Client: What is the target, and where is its site?

Consultant: It is the bacillithiol system redox-active protein YtxJ from an Acidobacteriota bacterium, possibly just one domain of it. The site combines loops with parts of helices and strands.

Client: These are the starting sequences.

Target: MTTYQEIESKTKLEELIRSTREHPLLIFKHSNSCGISNRAFDEFQKYLDTPESASVGNYVIVVQNSREASDELERLTGIRHESPQAILVNKGKAIWSDSHMALKKGLLLDALKNLSL

Starting binder: SRWRRVKPVLREFLEEARRRGRLSREMEGEFEEWFRGIVEEDPEQALRDFEHIVESPGRDMSEARKRDFVRRFREALQ

Backbone model:
């Protein structure tokens, strides 16, 4: 139901991070050559099919397509890069992240509860 | 079998990652199940996936230690 947009540049990422003063974002870092990341990406797409996912802006960085955006997200959030990795950003700060095998539909949905605190 | 040869190398890596606080016990088990499921059917993908998790940022291992794990994993696949 909900779609995602790919972040392909450092400039777009910086713009989106600033926009989190108004709207939170869930950003998924994906490595498309890695089976573990591909499994997590399938789970992310299942998460997008839920109505709850519409409460945030959903974005993907494919590391192979933009290492610059991936590196910038690490610099802006202070969260060490992993792939796969999901980061919830609100008001310019990462308020939740997780990586690798933990990235399942249920965990992504649970992460959104951090916005109600 | 490839799994019999790979399992000790994988467990050593996962135990080290867990001791350093980089991996939960639940996630350790999930990584083991992943490799168990693919090492016989797709050893090339198994190697790529292991290289990825060993070389990922956020691991507290020297580059020499990382290369040692990858070499031993590759050898175990043969």
């Amino acid at each position: 139901m909900t779609t995602y947009q790919e972040i392909e540049s450092k400039t777009k990422l910086e713009e989106l991070i600033r926009s989190t003063r108004e709207h939170p974002l869930l950003i998924f870092k994906h490595s498309n050559s890695c089976g573990i990341s591909n499994r997590a990406f399938d789970e992310f797409q299942k998460y997008l099919d839920t109505p709850e996912s519409a409460s945030v802006g959903n974005y993907v960085i494919v590391v192979q397509n933009s290492r610059e955006a991936s590196d910038e997200l690490e610099r802006l959030t202070g969260i060490r890069h992993e792939s796969p990795q999901a980061i919830l950003v609100n008001k310019g700060k990462a308020i939740w992240s997780d990586s690798h095998m933990a990235l399942k539909k249920g965990l992504l949905l649970d992460a959104l509860k951090n916005l109600s605190l | 079998s490839r799994w019999r040869r790979v399992k000790p190398v994988l467990r050593e890596f996962l135990e080290e990652a867990r001791r350093r606080g980089r991996l939960s016990r639940e996630m350790e088990g999930e990584f083991e199940e992943w490799f168990r499921g693919i090492v016989e059917e797709d050893p090339e993908q198994a190697l790529r996936d292991f290289e990825h998790i060993v070389e990922s940022p956020g691991r507290d291992m020297s580059e020499a230690r990382k290369r040692d794990f990858v070499r031993r994993f590759r050898e175990a696949l043969q």

How does this 78-residue minibinder sit?

Consultant: Its second helix lies against target I36 and M101, and its third reaches target C34, G35, E82 and S83. All structures and outcomes here are computational predictions, judged at the interface rather than measured.

Client: Each trial mutates the best binder so far, the parent sequence. What does E30D/Q45H/D49Y/G58D do?

Consultant: The model rates it less likely to bind. In the parent sequence, E30 pairs with target K104 and D49 hydrogen-bonds to the target's G35 backbone. The variant has no reliable placement, so its contacts cannot be read.

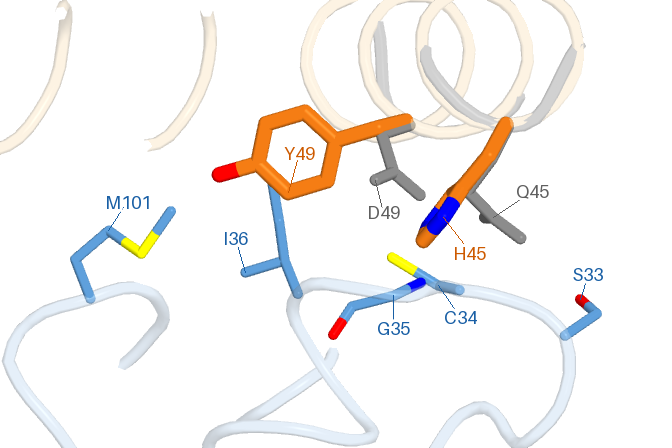
D49Y and Q45H, overlaid on the earlier pose near target S33, C34, G35 and I36, with old side chains gray, new ones orange and target residues blue. The close-ups each come from a single predicted structure, whose polar contacts are dashed; the text follows the consensus of the predictions, so the two can differ.

Client: And S56D/P57L/D60E?

Consultant: Far more likely to bind, by the model, so it becomes the parent sequence. S56 hydrogen-bonds only to target E82, whereas D56 packs against target E82 and H100 and hydrogen-bonds to R80, S83 and H100. L57 rests on target H100, and the longer E60 forms a salt bridge with target R80. The richer network probably helps, though no mutation earns the credit alone.

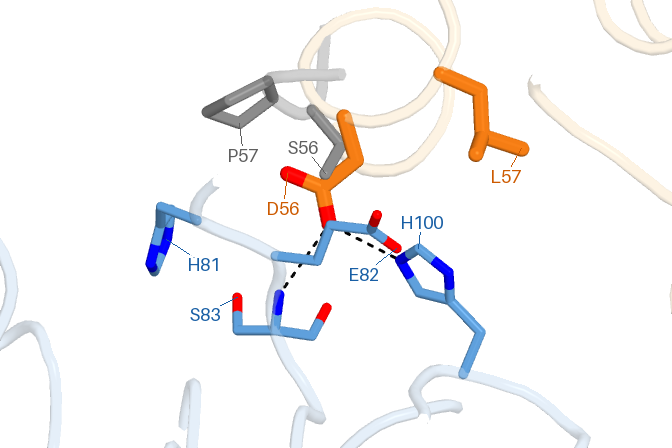
S56D and P57L beside target E82, S83 and H100.

Client: What about M27P/E30Q/Q45W?

Consultant: Predicted binding becomes far less likely. The mutations replace side chains touching target M101, A102, K104 and S33, and no dependable pose emerges. Proline may disturb the second helix, but that is an inference.

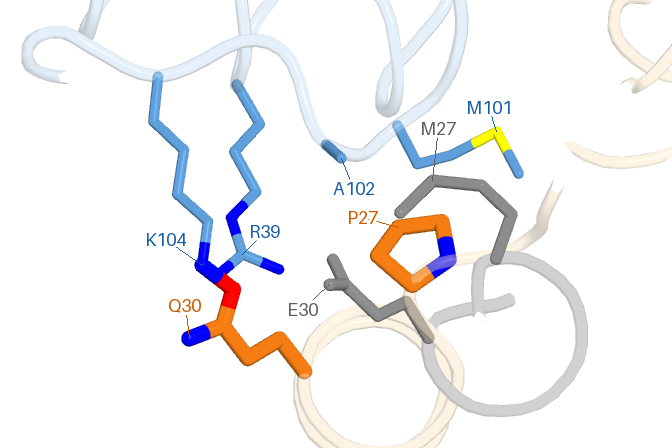
M27P and E30Q near target M101, A102 and K104.

Client: Does E15D matter?

Consultant: It makes the binder less likely to bind, by the model. Neither side chain keeps a target contact, so the interface offers no explanation. Aspartate's lower helix propensity might weaken the first helix.

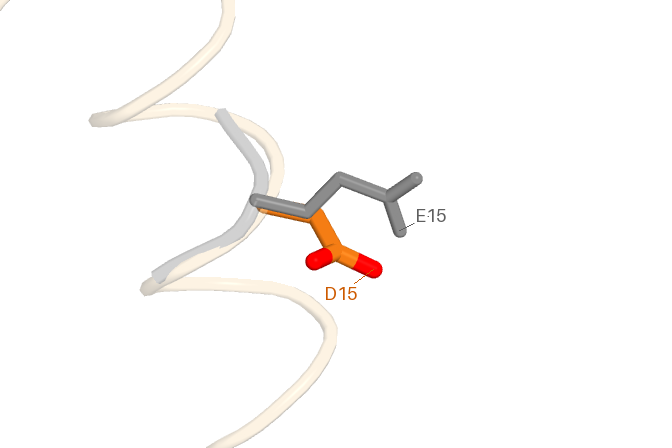
E15D, with no target residue close enough to draw.

Client: How does M27Y/R48H/I53V/E60D fare?

Consultant: The model finds it about equally likely to bind, and the parent sequence stays. Y27 covers target M101 and A102 as methionine does. H48 gains hydrogen bonds to target S33, while D60 loses the bridge to target R80. Gains and losses may cancel.

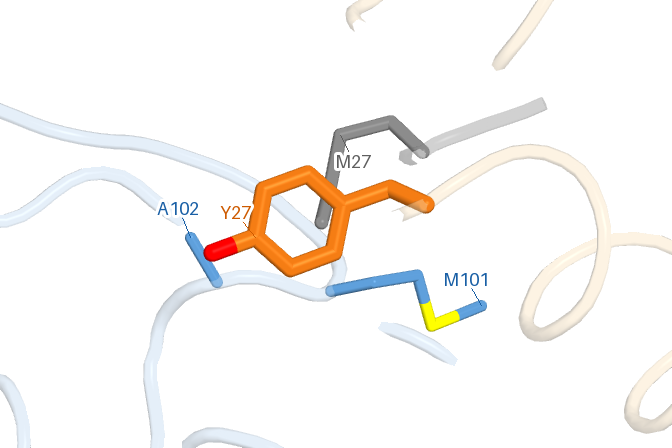
M27Y beside target M101 and A102.

Client: What about M27R alone?

Consultant: It is more likely to bind, by the model, and is carried forward. Position 27, in the second helix, trades packing on target M101 and A102 for a salt bridge with target D98. The long, positive side chain seems to suit that acidic neighbour, even though binder E30 loses its bridge to target K104.

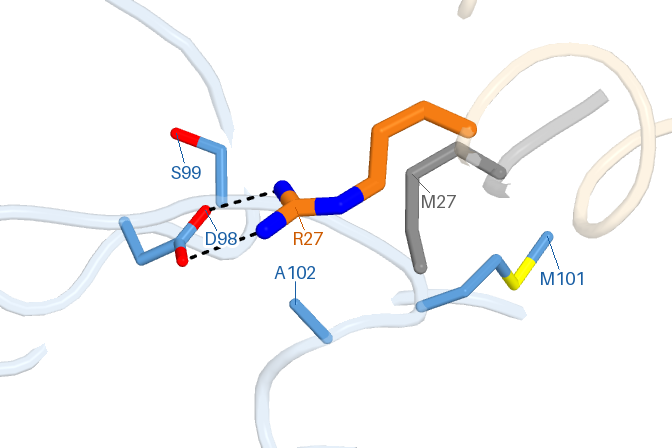
M27R near target D98, M101 and A102.

Client: And F31L?

Consultant: The prediction is that it is less likely to bind. From the second helix, F31 spans target I36, H100 and M101, but leucine reaches only M101. Binder I53 picks up the other two, apparently without replacing the broad ring.

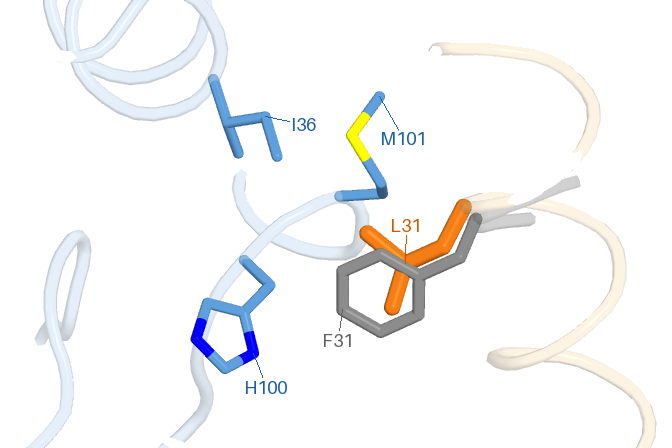
F31L facing target I36, H100 and M101.

Client: Suppose it comes in E26R/E30F/F31L?

Consultant: That variant is far less likely to bind, by the model. R26 takes over target D98, and binder R27 shifts to target E82. F30 keeps touching target M101, while L31 again misses I36 and H100. The rearranged salt bridges bring no rescue.

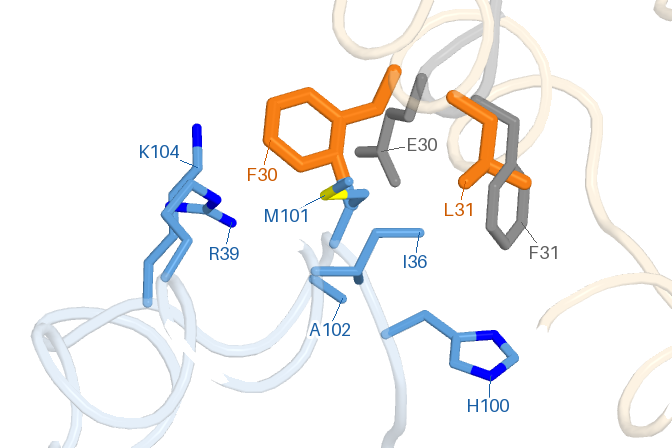
F31L and E30F near target I36, H100 and M101.

Client: What happens with R27M/W34Y/E60D?

Consultant: The modelled chance of binding falls a long way. The bridges to target D98 and R80 both disappear. Y34 retains tryptophan's packing on target I36, R39 and M101 but loses G35. Undoing the helpful arginine plausibly contributes, and tyrosine's share is unclear.

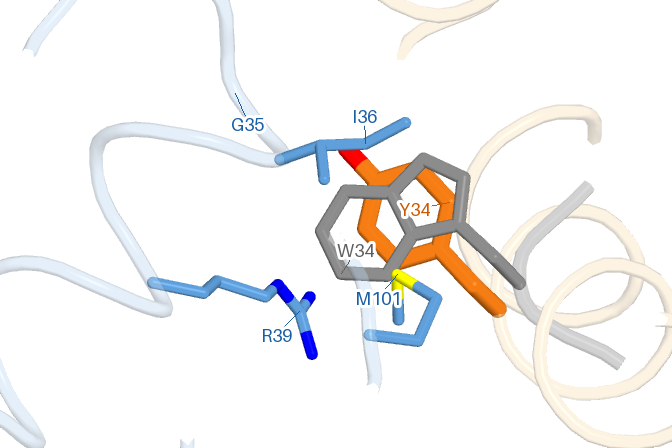
W34Y beside target G35, I36, R39 and M101.

Client: And E30K/F31S/D56E?

Consultant: By the model, it is far less likely to bind. K30 moves from target M101 to A102, and the binder's small S31 only grazes M101. E56 keeps hydrogen bonds to target S83 and H100 but loses the one to R80. Removing so much nonpolar packing is a likely cost.

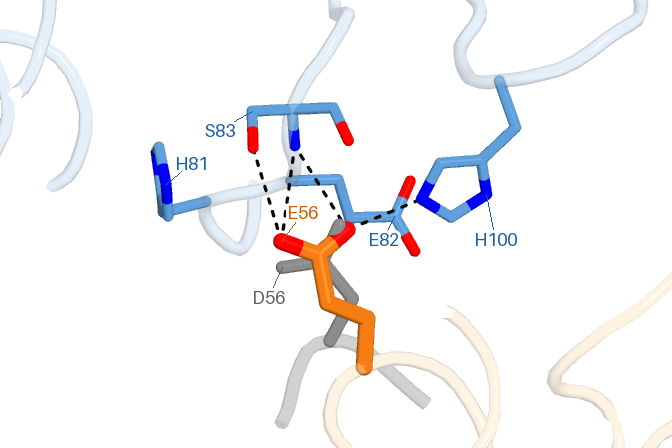
D56E among target E82, S83 and H100.

Client: What does F31H do?

Consultant: It leaves the binder less likely to bind in the prediction. Histidine, like leucine, touches only target M101. A smaller, more polar ring seems unable to fill phenylalanine's place.

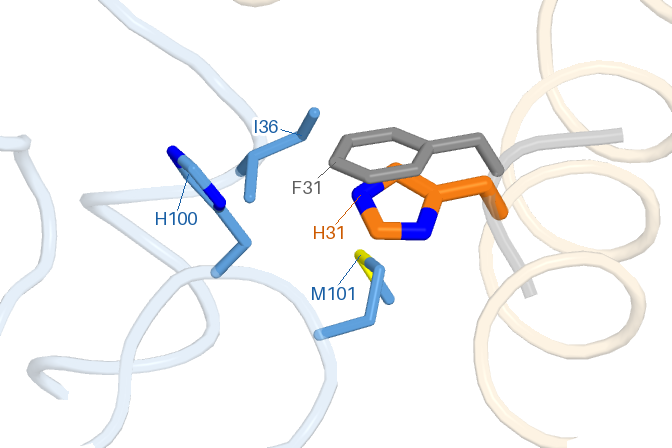
F31H facing target I36, H100 and M101.

Client: How about D49E?

Consultant: Far less likely to bind, the model says. In the third helix, D49 hydrogen-bonds to the target's G35 backbone and packs on I36. Glutamate bonds to both backbones and packs on target C34, but binder H52 stops packing on target S83 and binder D56 loses target R80. The extra carbon may nudge the helix out of position.

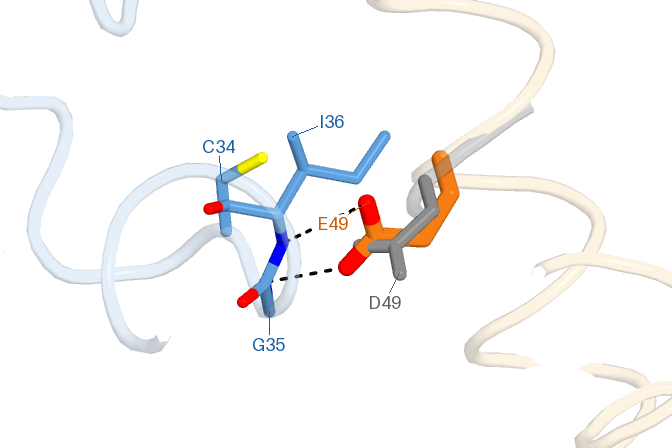
D49E beside target C34, G35 and I36.

Client: And E30D/D56E/R59N/E60R?

Consultant: This is predicted to be far less likely to bind. D30 gains a bridge to target K104, but E56 brings its negative charge close to target E82. In the binder's loop, N59 loses the bridge to target E74, and R60 loses the one to target R80. Poorer charge matching may be responsible.

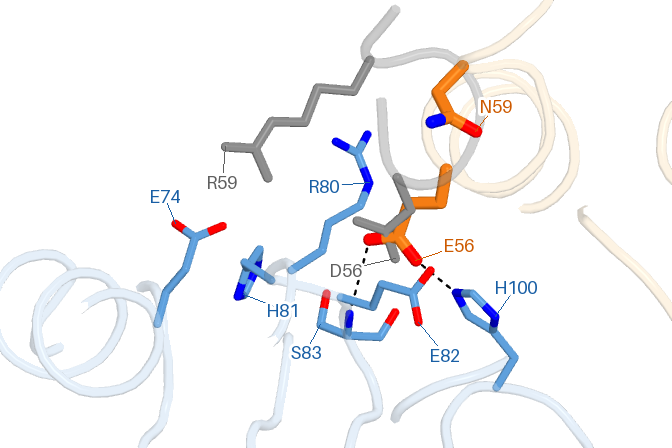
D56E and R59N near target E74, R80, E82 and H100.

Client: What about E30L/W34Y/R48I/F69L?

Consultant: The model makes it more likely to bind, and it becomes the parent sequence. L30 packs on target M101 as glutamate does, perhaps as a better nonpolar partner. Y34 gives up target G35, I48 still only brushes target S33, and position 69 stays off the interface. No new contact explains the gain, but tyrosine can evidently be accommodated.

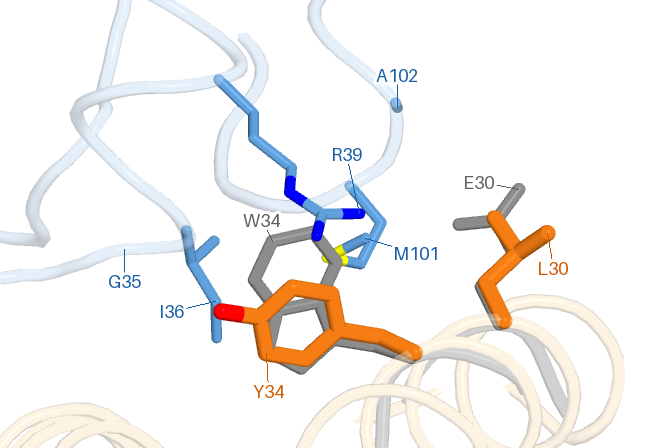
W34Y and E30L near target I36, R39 and M101.

Client: And R27M/D49E/L57K/E60K?

Consultant: Binding is far less likely, by the model. K57 gains a bridge to target E82 and a hydrogen bond to S99, but the bridges to target D98 and R80 go. E49 again shifts toward target C34, and its poor showing alone makes it a suspect.

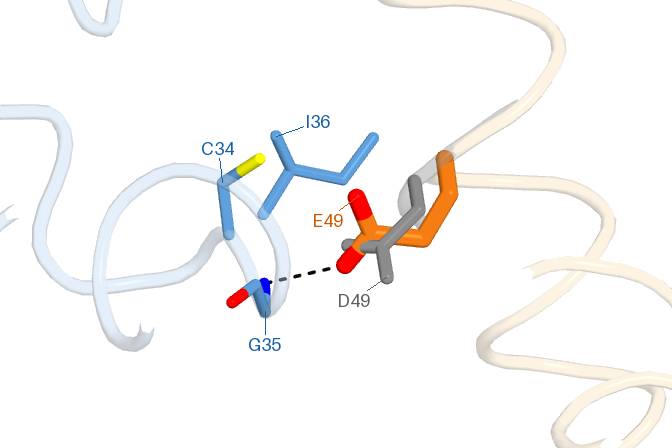
D49E near target C34, G35 and I36.

Client: What does R22P/Q45N/L57V give?

Consultant: A binder predicted to be far less likely to bind. P22 gives up arginine's contacts with target R80 and E82, N45 loses target S33 and G35, and V57 hardly reaches target H100. All three side chains are shorter, so lost reach may be the problem.

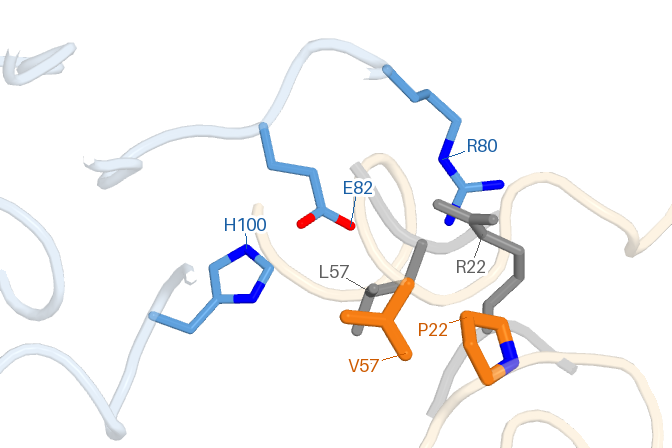
R22P and L57V near target R80, E82 and H100.

Client: How does F31I/I38E/E41D/D56Q do?

Consultant: The model judges it far less likely to bind. E38 gains a bridge to target R39, while D41 drops a faint contact there. I31 scarcely meets target M101, and Q56 loses the hydrogen bond to target H100. The new bridge apparently cannot offset the losses.

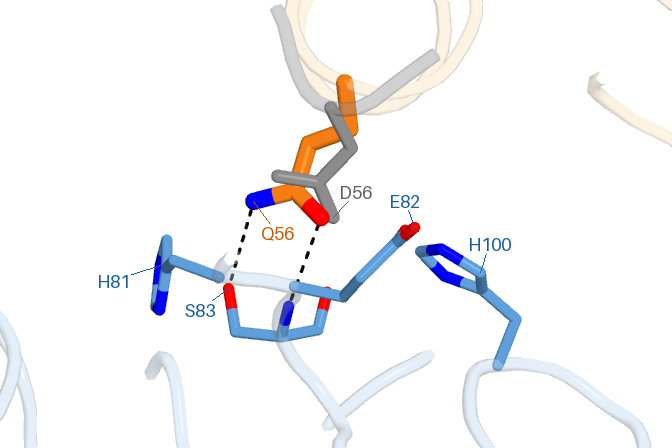
D56Q among target E82, S83 and H100.

Client: And E41R?

Consultant: Its predicted likelihood of binding is essentially unchanged, so the parent sequence stays. E41 only skims target R39 and arginine makes no lasting contact, suggesting that charge matters little here.

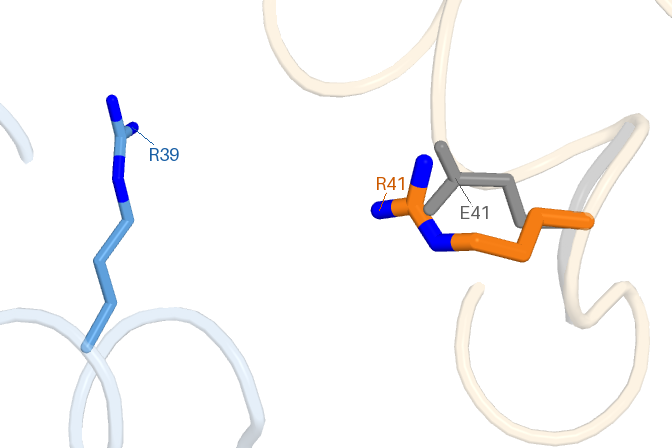
E41R near target R39.

Client: What about F35M?

Consultant: It is about as likely to bind, by the model, and is not kept. F35 just brushes target I36, so methionine has little contact to lose.

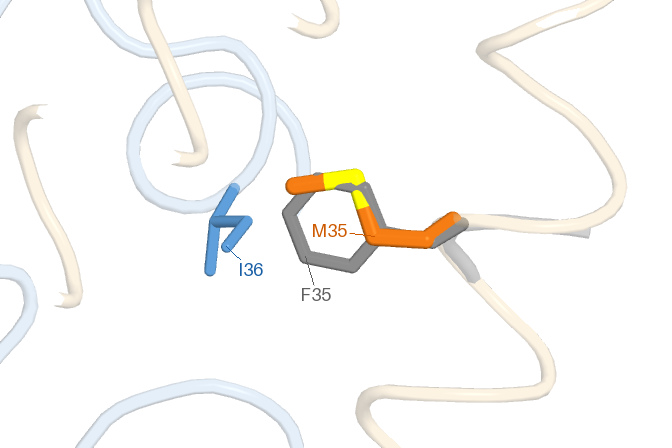
F35M near target I36.

Client: Which design is best overall?

Consultant: The one combining S56D/P57L/D60E, M27R and E30L/W34Y/R48I/F69L. By the model, it is far more likely to bind than the start, with a confidently predicted interface.

Its sequence: SRWRRVKPVLREFLEEARRRGRLSREREGLFEEYFRGIVEEDPEQALIDFEHIVEDLGREMSEARKRDLVRRFREALQ

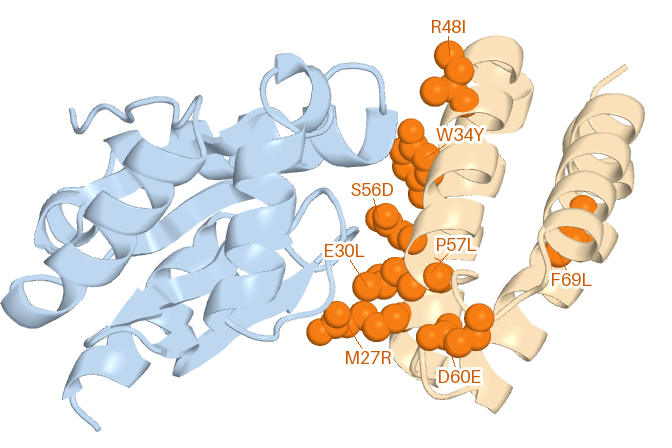
The final complex, with the target pale blue, the binder pale orange and side chains that differ from the start as orange spheres.

Client: So what does this target want from a binder?

Consultant: On the second helix, the predictions favor F31 spanning target I36, H100 and M101, flanked by L30 and an aromatic residue at 34, with R27 reaching target D98. On the third, they favor a short aspartate at 49 against the target's G35 backbone, plus H52, D56 and L57 around target S83 and H100. Binder Q45 adds a hydrogen bond to target S33, and binder R22, R59 and E60 pair with target E82, E74 and R80 respectively.

The clearest changes to avoid are shrinking F31, lengthening D49 and introducing aspartate at 15. Replacing D56, reversing the charge at 60 and putting proline at 22 or 27 also fare badly, though only tested alongside other mutations. Extra salt bridges do not appear to make up for lost fit.